# A minibinder against the helical surface of a SKP1 component

The binder covered a helical surface on the SKP1 component POZ domain-containing protein of Steinernema hermaphroditum, where aliphatic and aromatic side chains lay among polar and charged ones. All structures and effects on binding described here came from computation, not from experiment.

Target sequence: MAFYLLETSDKQILKISPEALKMSAVLKATLNFYEQMGDSNENRTLKLLEVDSRTATKIVEYCEKFHEKKAVQSYHDLPKEELAFFTMDFGDLVQFANAVNYLAIDKAFKHVCKYINYTYVRYKTTEEIRRTFFQ

Starting sequence of the 80-residue minibinder: MDFFDEFDDEDEVEELDDIIRDFYEFWGDGDFLVPFLIFLAKALKKGKSPKEIAKILKKIRENFNDVEQARDFLKFYLNR

This is the structural model for those sequences.
């Protein structure tokens, strides 16, 4: 089984499977560009210029676990496994959301936004929302 | 550093609450509100003032009726 290497903004190296990598339109396009240039060695390293290793680890975990799952239309259809995955420090959750948006992992972005909405926004006062997002 | 530690003017807190309330009332679809909140928090962490954010959001509300276009513009503006 082939793996790709991701070099994070803080210079750490992570492995990602081809199936998980394809969740990212950005990384998929980068890989296609490298293949057009004839760069096809097995040590294929893609640089994540704006994503540190803490966040990248969570993104790889998400993509490895959920690449075969369909996008859902409602928070109530989010699988329990994704709800458990998103149960993390809010600052980390926002970093995850920003990074999956940057990497164009559309399913992850839609799902994390549904989670954030129902957990931190929908039933909260303006003051609670401000305290959560702008501490 | 803690973003809140840099945000210690009560007038600025009231202005930010007014912005959140206005956006919630105008575009009250939480699936679209959350991206705006995330991008706003990122901008404030980068040192943009609540007044700058309020001006941008006001212009977006006045010039866009399509929430997706408004969100994409805000994302582009705040990430440059």
């Amino acid at each position: 089984m082939a793996f790709y290497l991701l070099e994070t903004s803080d210079k750490q190296i992570l492995k990602i499977s081809p199936e998980a990598l394809k969740m990212s339109a950005v990384l998929k396009a980068t890989l296609n560009f490298y293949e057009q240039m004839g760069d096809s060695n097995e040590n294929r390293t893609l640089k994540l210029l704006e994503v540190d290793s803490r966040t990248a680890t969570k993104i790889v975990e998400y993509c490895e676990k959920f690449h075969e799952k369909k996008a859902v239309q409602s928070y109530h259809d989010l699988p329990k496994e994704e709800l458990a995955f998103f149960t993390m420090d809010f600052g980390d959750l926002v970093q995850f959301a920003n990074a999956v948006n940057y990497l164009a992992i559309d399913k992850a972005f839609k799902h994390v936004c549904k989670y954030i909405n129902y957990t931190y926004v929908r039933y909260k006062t303006t003051e609670e929302i401000r305290r959560t997002f702008f501490q | 550093m803690d973003f809140f530690d840099e945000f210690d003017d009560e007038d600025e807190v009231e202005e930010l609450d007014d912005i959140i309330r206005d956006f919630y009332e105008f575009w009250g679809d939480g699936d679209f509100l959350v991206p705006f909140l995330i991008f706003l928090a990122k901008a404030l962490k980068k040192g943009k003032s609540p007044k700058e954010i309020a001006k941008i959001l006001k212009k977006i509300r006045e010039n866009f009726n399509d929430v997706e276009q408004a969100r994409d513009f805000l994302k582009f503006y705040l990430n440059r």

Helix 1 of the binder lay against the target's Thr126, Ile129, Arg130 and Phe134, while helix 2 extended from target Phe109 and Cys113 to Phe133 and Phe134. Each round edited the binder and compared the result with the parent sequence, the best design up to that point.

## Helix 1 and the flanks of helix 2

Round 1 introduced p.Leu16Ile, and predicted binding was essentially unchanged. Leucine in helix 1 had packed against target Arg130 and Phe134, whereas its isomer kept only the Phe134 contact, which apparently sufficed. The parent sequence was retained.

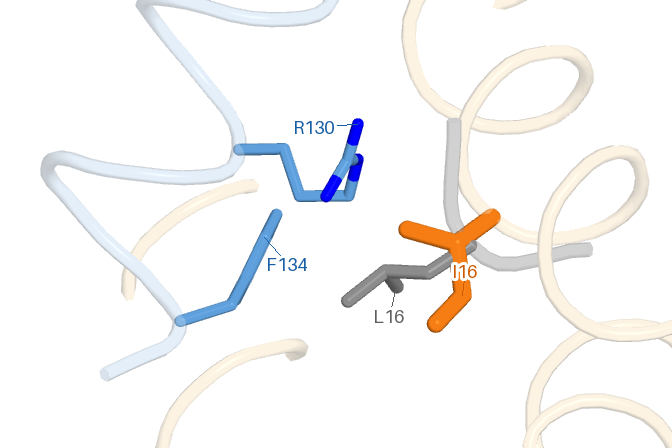
The p.Leu16Ile edit beside target Arg130 and Phe134, with the old side chain gray, the new one orange and target residues blue. The close-ups each come from a single predicted structure, whose polar contacts are dashed; the discussion ignores those that don't recur across predictions.

In round 2, p.Val13Asn was expected to enhance affinity. Valine could only rest against target Arg130; asparagine preserved that packing and added a hydrogen bond. An acceptor probably suited the arginine's guanidinium group better than a hydrocarbon did, and the edit entered the parent sequence.

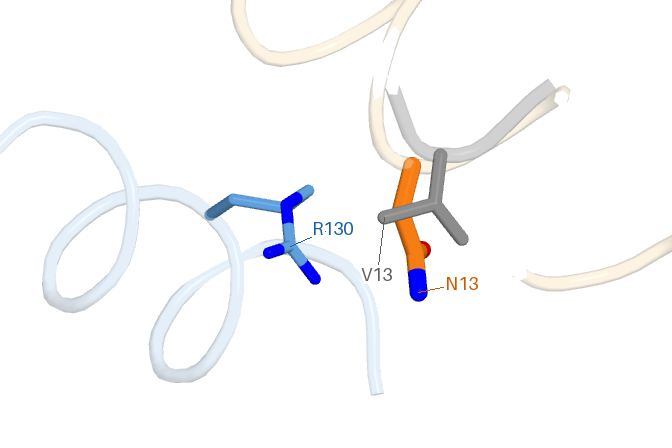
The p.Val13Asn edit beside target Arg130.

Round 3 combined p.Asp17Gly with p.Lys42Leu. Predicted binding was much weaker, and no reliable complex emerged. Binder Asp17 had packed against target Thr126 and Arg130 and formed a salt bridge with the latter, while Lys42 only grazed target Asn98. Glycine removes the charge and tends to destabilize helices, making it the likelier, though unproven, cause.

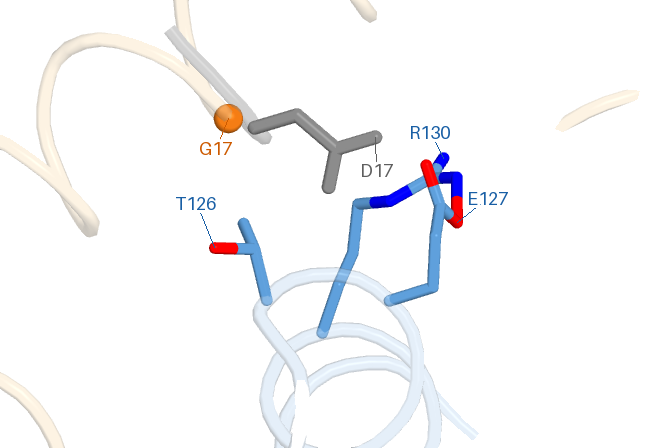
The p.Asp17Gly edit with target Thr126, Glu127 and Arg130.

The edit in round 4, p.Asp31Glu, was predicted to be harmless but offered no gain and was not kept. This helix 2 aspartate had paired with target Lys114 in the starting model, but neither it nor the longer glutamate held a steady contact in this comparison.

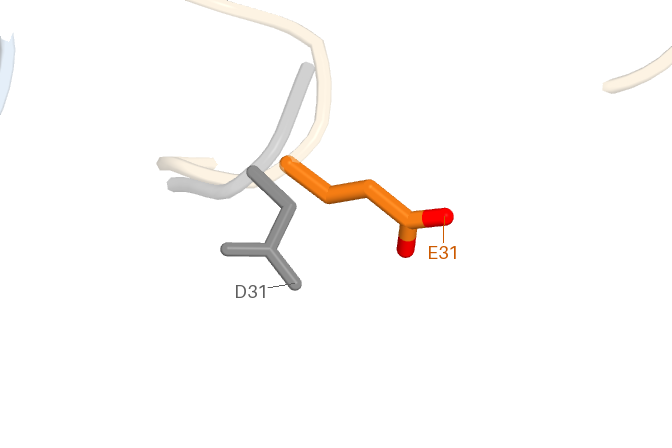
The p.Asp31Glu edit, with no target residue near enough to be drawn.

With p.Asp17Glu and p.Leu40Asn in round 5, predicted binding was greatly reduced, leaving the binder's placement uncertain. Glutamate kept the charge of Asp17 but may have been too long for the same pairing with target Arg130. Asparagine put a polar amide where Leu40 had met target Phe134. Either could have been responsible.

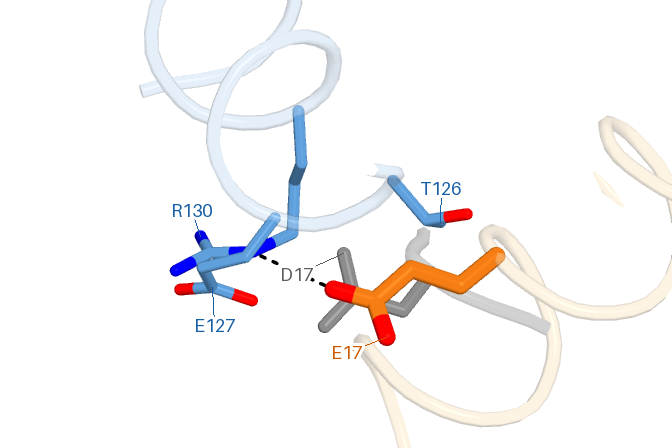
The p.Asp17Glu edit with target Thr126, Glu127 and Arg130.

## The central face of helix 2

Round 6 paired p.Leu37Ile with p.Ile38Thr and was expected to reduce affinity sharply; the complex could not be modelled with confidence. Binder Leu37 had sat against target Ile129, Phe133 and Phe134, and Ile38 had brushed a neighbouring patch including target Val94 and Ile116. Branching closer to the backbone at 37, or added polarity at 38, may have spoiled this largely hydrophobic fit.

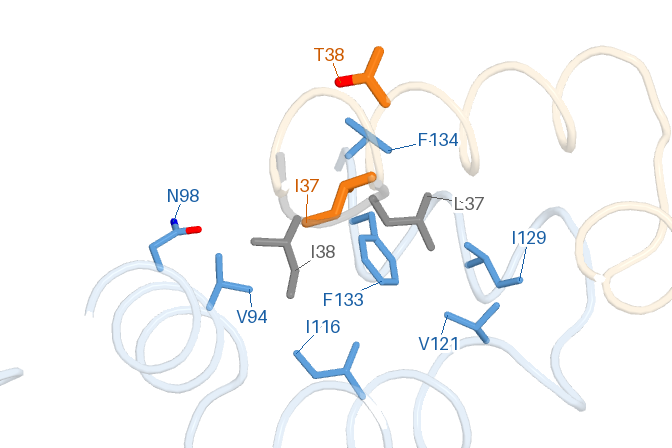
The p.Leu37Ile and p.Ile38Thr edits with target Val94, Asn98, Ile116, Val121, Ile129, Phe133 and Phe134.

After p.Leu33Phe in round 7, predicted binding was about the same. Both side chains packed against target Val121, so the ring seemed to find room without gaining a new partner. Leucine stayed.

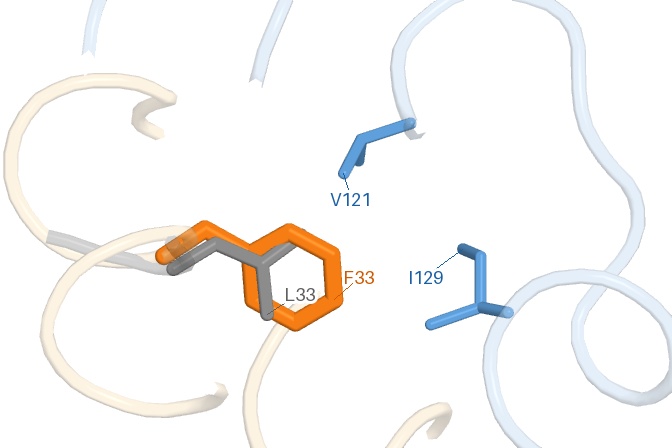
The p.Leu33Phe edit near target Val121 and Ile129.

In round 8, p.Leu16Lys together with p.Leu37His was predicted to be very harmful, and yielded no dependable binding arrangement. Both leucines had touched target Phe134. Lysine would bring a positive charge near target Arg130, and histidine a polar ring into a hydrophobic cluster, but their effects could not be separated.

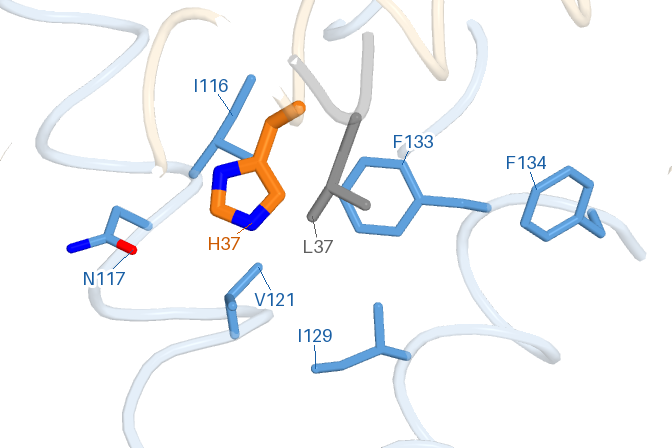
The p.Leu37His edit with target Ile116, Asn117, Val121, Ile129, Phe133 and Phe134.

Round 9 tested p.Val34Ala alone, and predicted binding was far weaker, with no well-defined complex. Valine had nestled among target Cys113, Ile116, Asn117 and Val121. Removing its two methyl groups probably left that hollow underfilled.

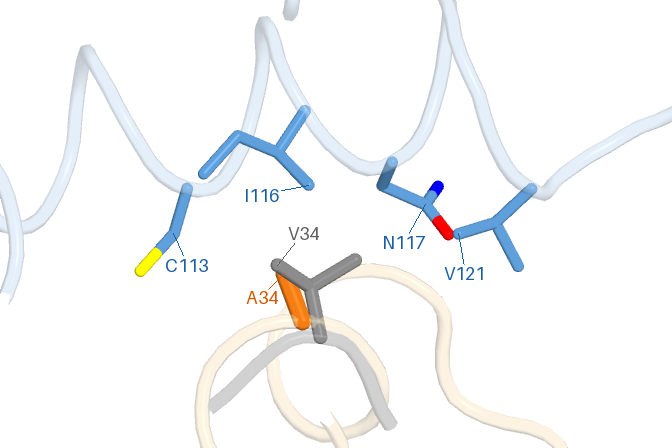
The p.Val34Ala edit with target Cys113, Ile116, Asn117 and Val121.

## The margins near Arg130, Phe109 and Phe134

Round 10 brought p.Asn13His and p.Lys75Arg, which left predicted binding effectively unchanged. Histidine reproduced asparagine's packing and hydrogen bond with target Arg130, consistent with a preference for a polar partner there. In helix 4, Lys75 had only skimmed target Asn101, and arginine made no lasting contact. Neither edit was adopted.

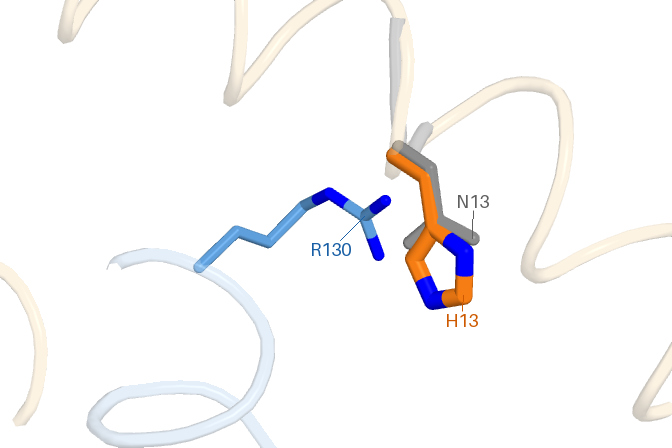
The p.Asn13His edit beside target Arg130.

The pair in round 11, p.Pro35Leu and p.Leu40Ala, was expected to enhance affinity greatly, and both joined the parent sequence. Proline had contacted target Phe109 and Cys113, while leucine met only Phe109. Alanine kept the contact that Leu40 had made with target Phe134, and binder Asp31 gained a hydrogen bond to target Asn117. Replacing proline may have regularized helix 2, and a smaller residue at 40 may have let it settle closer. Neither edit was tested alone, and the contacts hardly explained so large a gain.

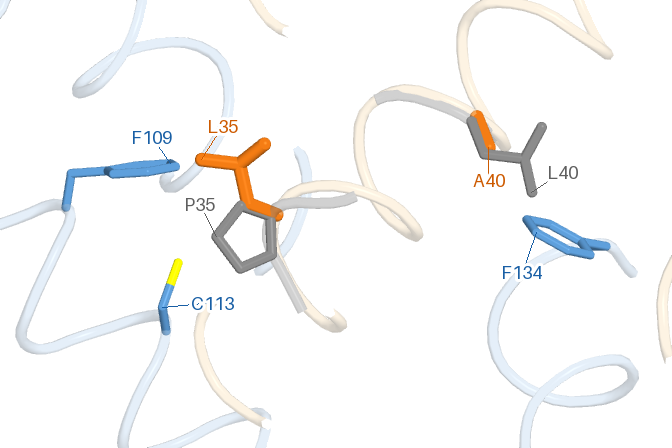
The p.Pro35Leu and p.Leu40Ala edits with target Phe109, Cys113 and Phe134.

## The Phe134 cluster and its surroundings

In round 12, p.Leu37Asn greatly reduced predicted binding, and the binder could no longer be placed reliably. An amide of roughly leucine's size would find few hydrogen-bond partners among target Ile129, Phe133 and Phe134. This single edit showed that position 37 mattered in itself, in agreement with the earlier pairs containing isoleucine or histidine.

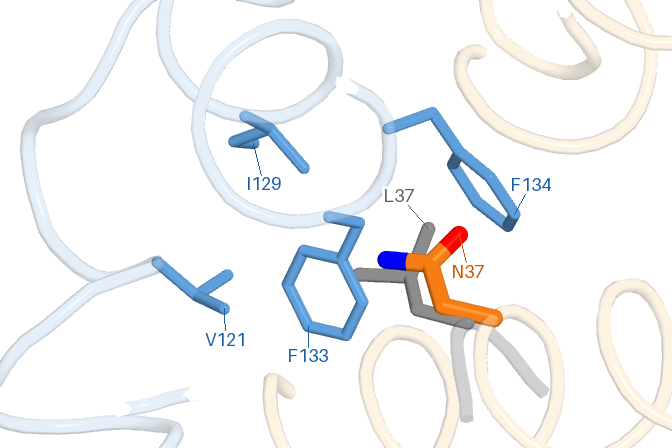
The p.Leu37Asn edit with target Val121, Ile129, Phe133 and Phe134.

Round 13 joined p.Ile20Met to p.Ala40Val; predicted binding was much weaker and the docking uncertain. Binder Ile20 had fitted against target Thr126, Ile129, Arg130 and Phe134, with Ala40 also touching Phe134. Both replacements were nonpolar, so shape was the probable difficulty, whether from methionine's flexible length or valine's branching within a helix.

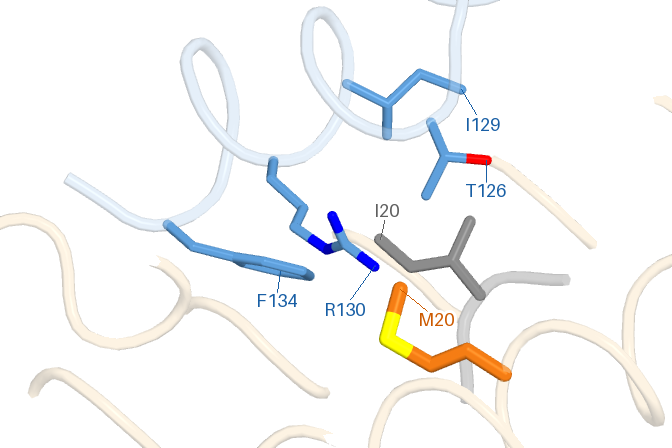
The p.Ile20Met edit with target Thr126, Ile129, Arg130 and Phe134.

For p.Ile20Val with p.Lys75Ile, in round 14, predicted binding was reduced. The shorter valine lost contact with target Arg130. Lys75 by now packed against target Asn101 and Phe109, but isoleucine reached only Asn101. The hydrogen bond from binder Asp31 to target Asn117 also disappeared. Lost reach at either position could have contributed.

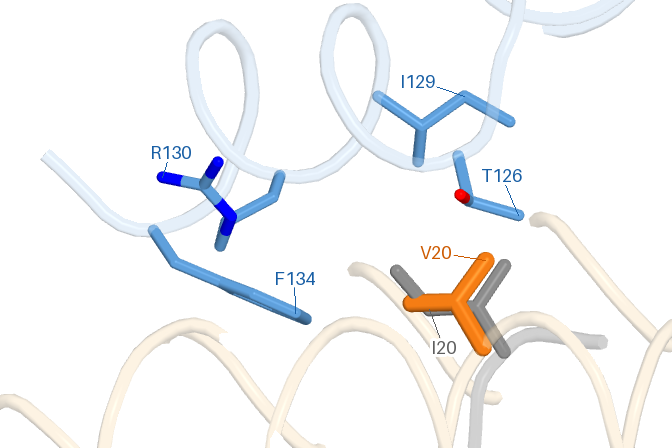
The p.Ile20Val edit with target Thr126, Ile129, Arg130 and Phe134.

Round 15 combined p.Leu33Lys and p.Phe39Ala, which were predicted to be harmful together. Lysine gave up leucine's faint contact with target Val121, and neither residue at 39 engaged the target steadily. Binder Asp31 again lost its bond to target Asn117. These small changes explained little, and an effect on the binder's own fold was possible.

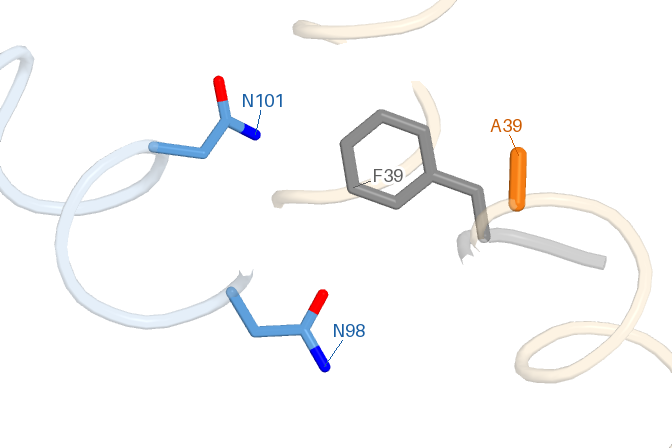
The p.Phe39Ala edit near target Asn98 and Asn101.

In round 16, p.Leu35Trp with p.Ala41Leu was expected to reduce affinity. The larger residues kept their respective target partners, Phe109 and Phe134, and binder Val34 gained contact with Val121. However, binder Ile20 lost target Phe134 and binder Leu37 lost target Ile129, suggesting that added bulk had shifted the helices.

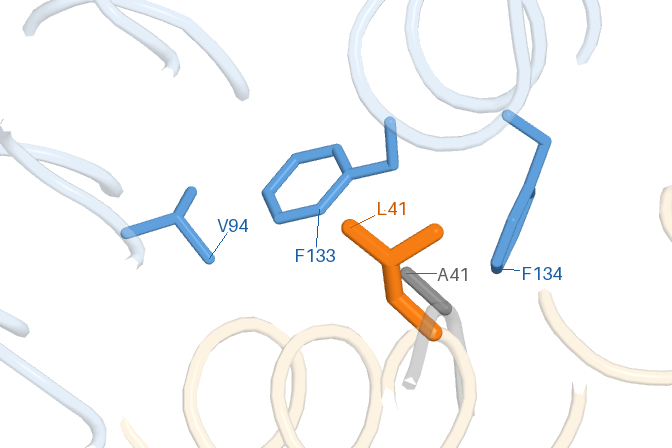
The p.Ala41Leu edit with target Val94, Phe133 and Phe134.

## The interface as a whole

The best design was that of round 11, carrying p.Val13Asn, p.Pro35Leu and p.Leu40Ala. Its interface was modelled confidently, and its predicted binding was far stronger than that of the starting sequence.

Final sequence: MDFFDEFDDEDENEELDDIIRDFYEFWGDGDFLVLFLIFAAKALKKGKSPKEIAKILKKIRENFNDVEQARDFLKFYLNR

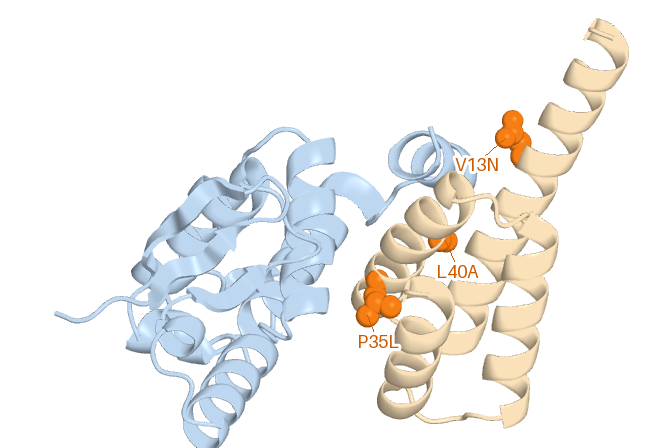
The final complex, with the target pale blue, the binder pale orange and side chains differing from the start shown as orange spheres.

The predictions favored a closely fitted hydrophobic center, most clearly binder Val34 against target Cys113 and Ile116, and Leu37 against Ile129, Phe133 and Phe134. Binder Leu16, Ile20, Ala40, Ala41 and Leu44 completed the cover of Phe134, while Leu35 and Lys75 met Phe109. At the edges, target Arg130 was best served by a hydrogen-bonding residue at binder position 13, alongside the salt bridge from Asp17. Binder Asp31 paired with target Lys114 and Asn117. Positions 16 and 33 tolerated a nonpolar alternative.

The clearest things to avoid were shrinking position 34 and making position 37 polar. On the weaker evidence of paired edits, the predictions also favored keeping Asp17 and Ile20, preferring leucine to proline or tryptophan at 35, and leaving positions 40 and 41 small.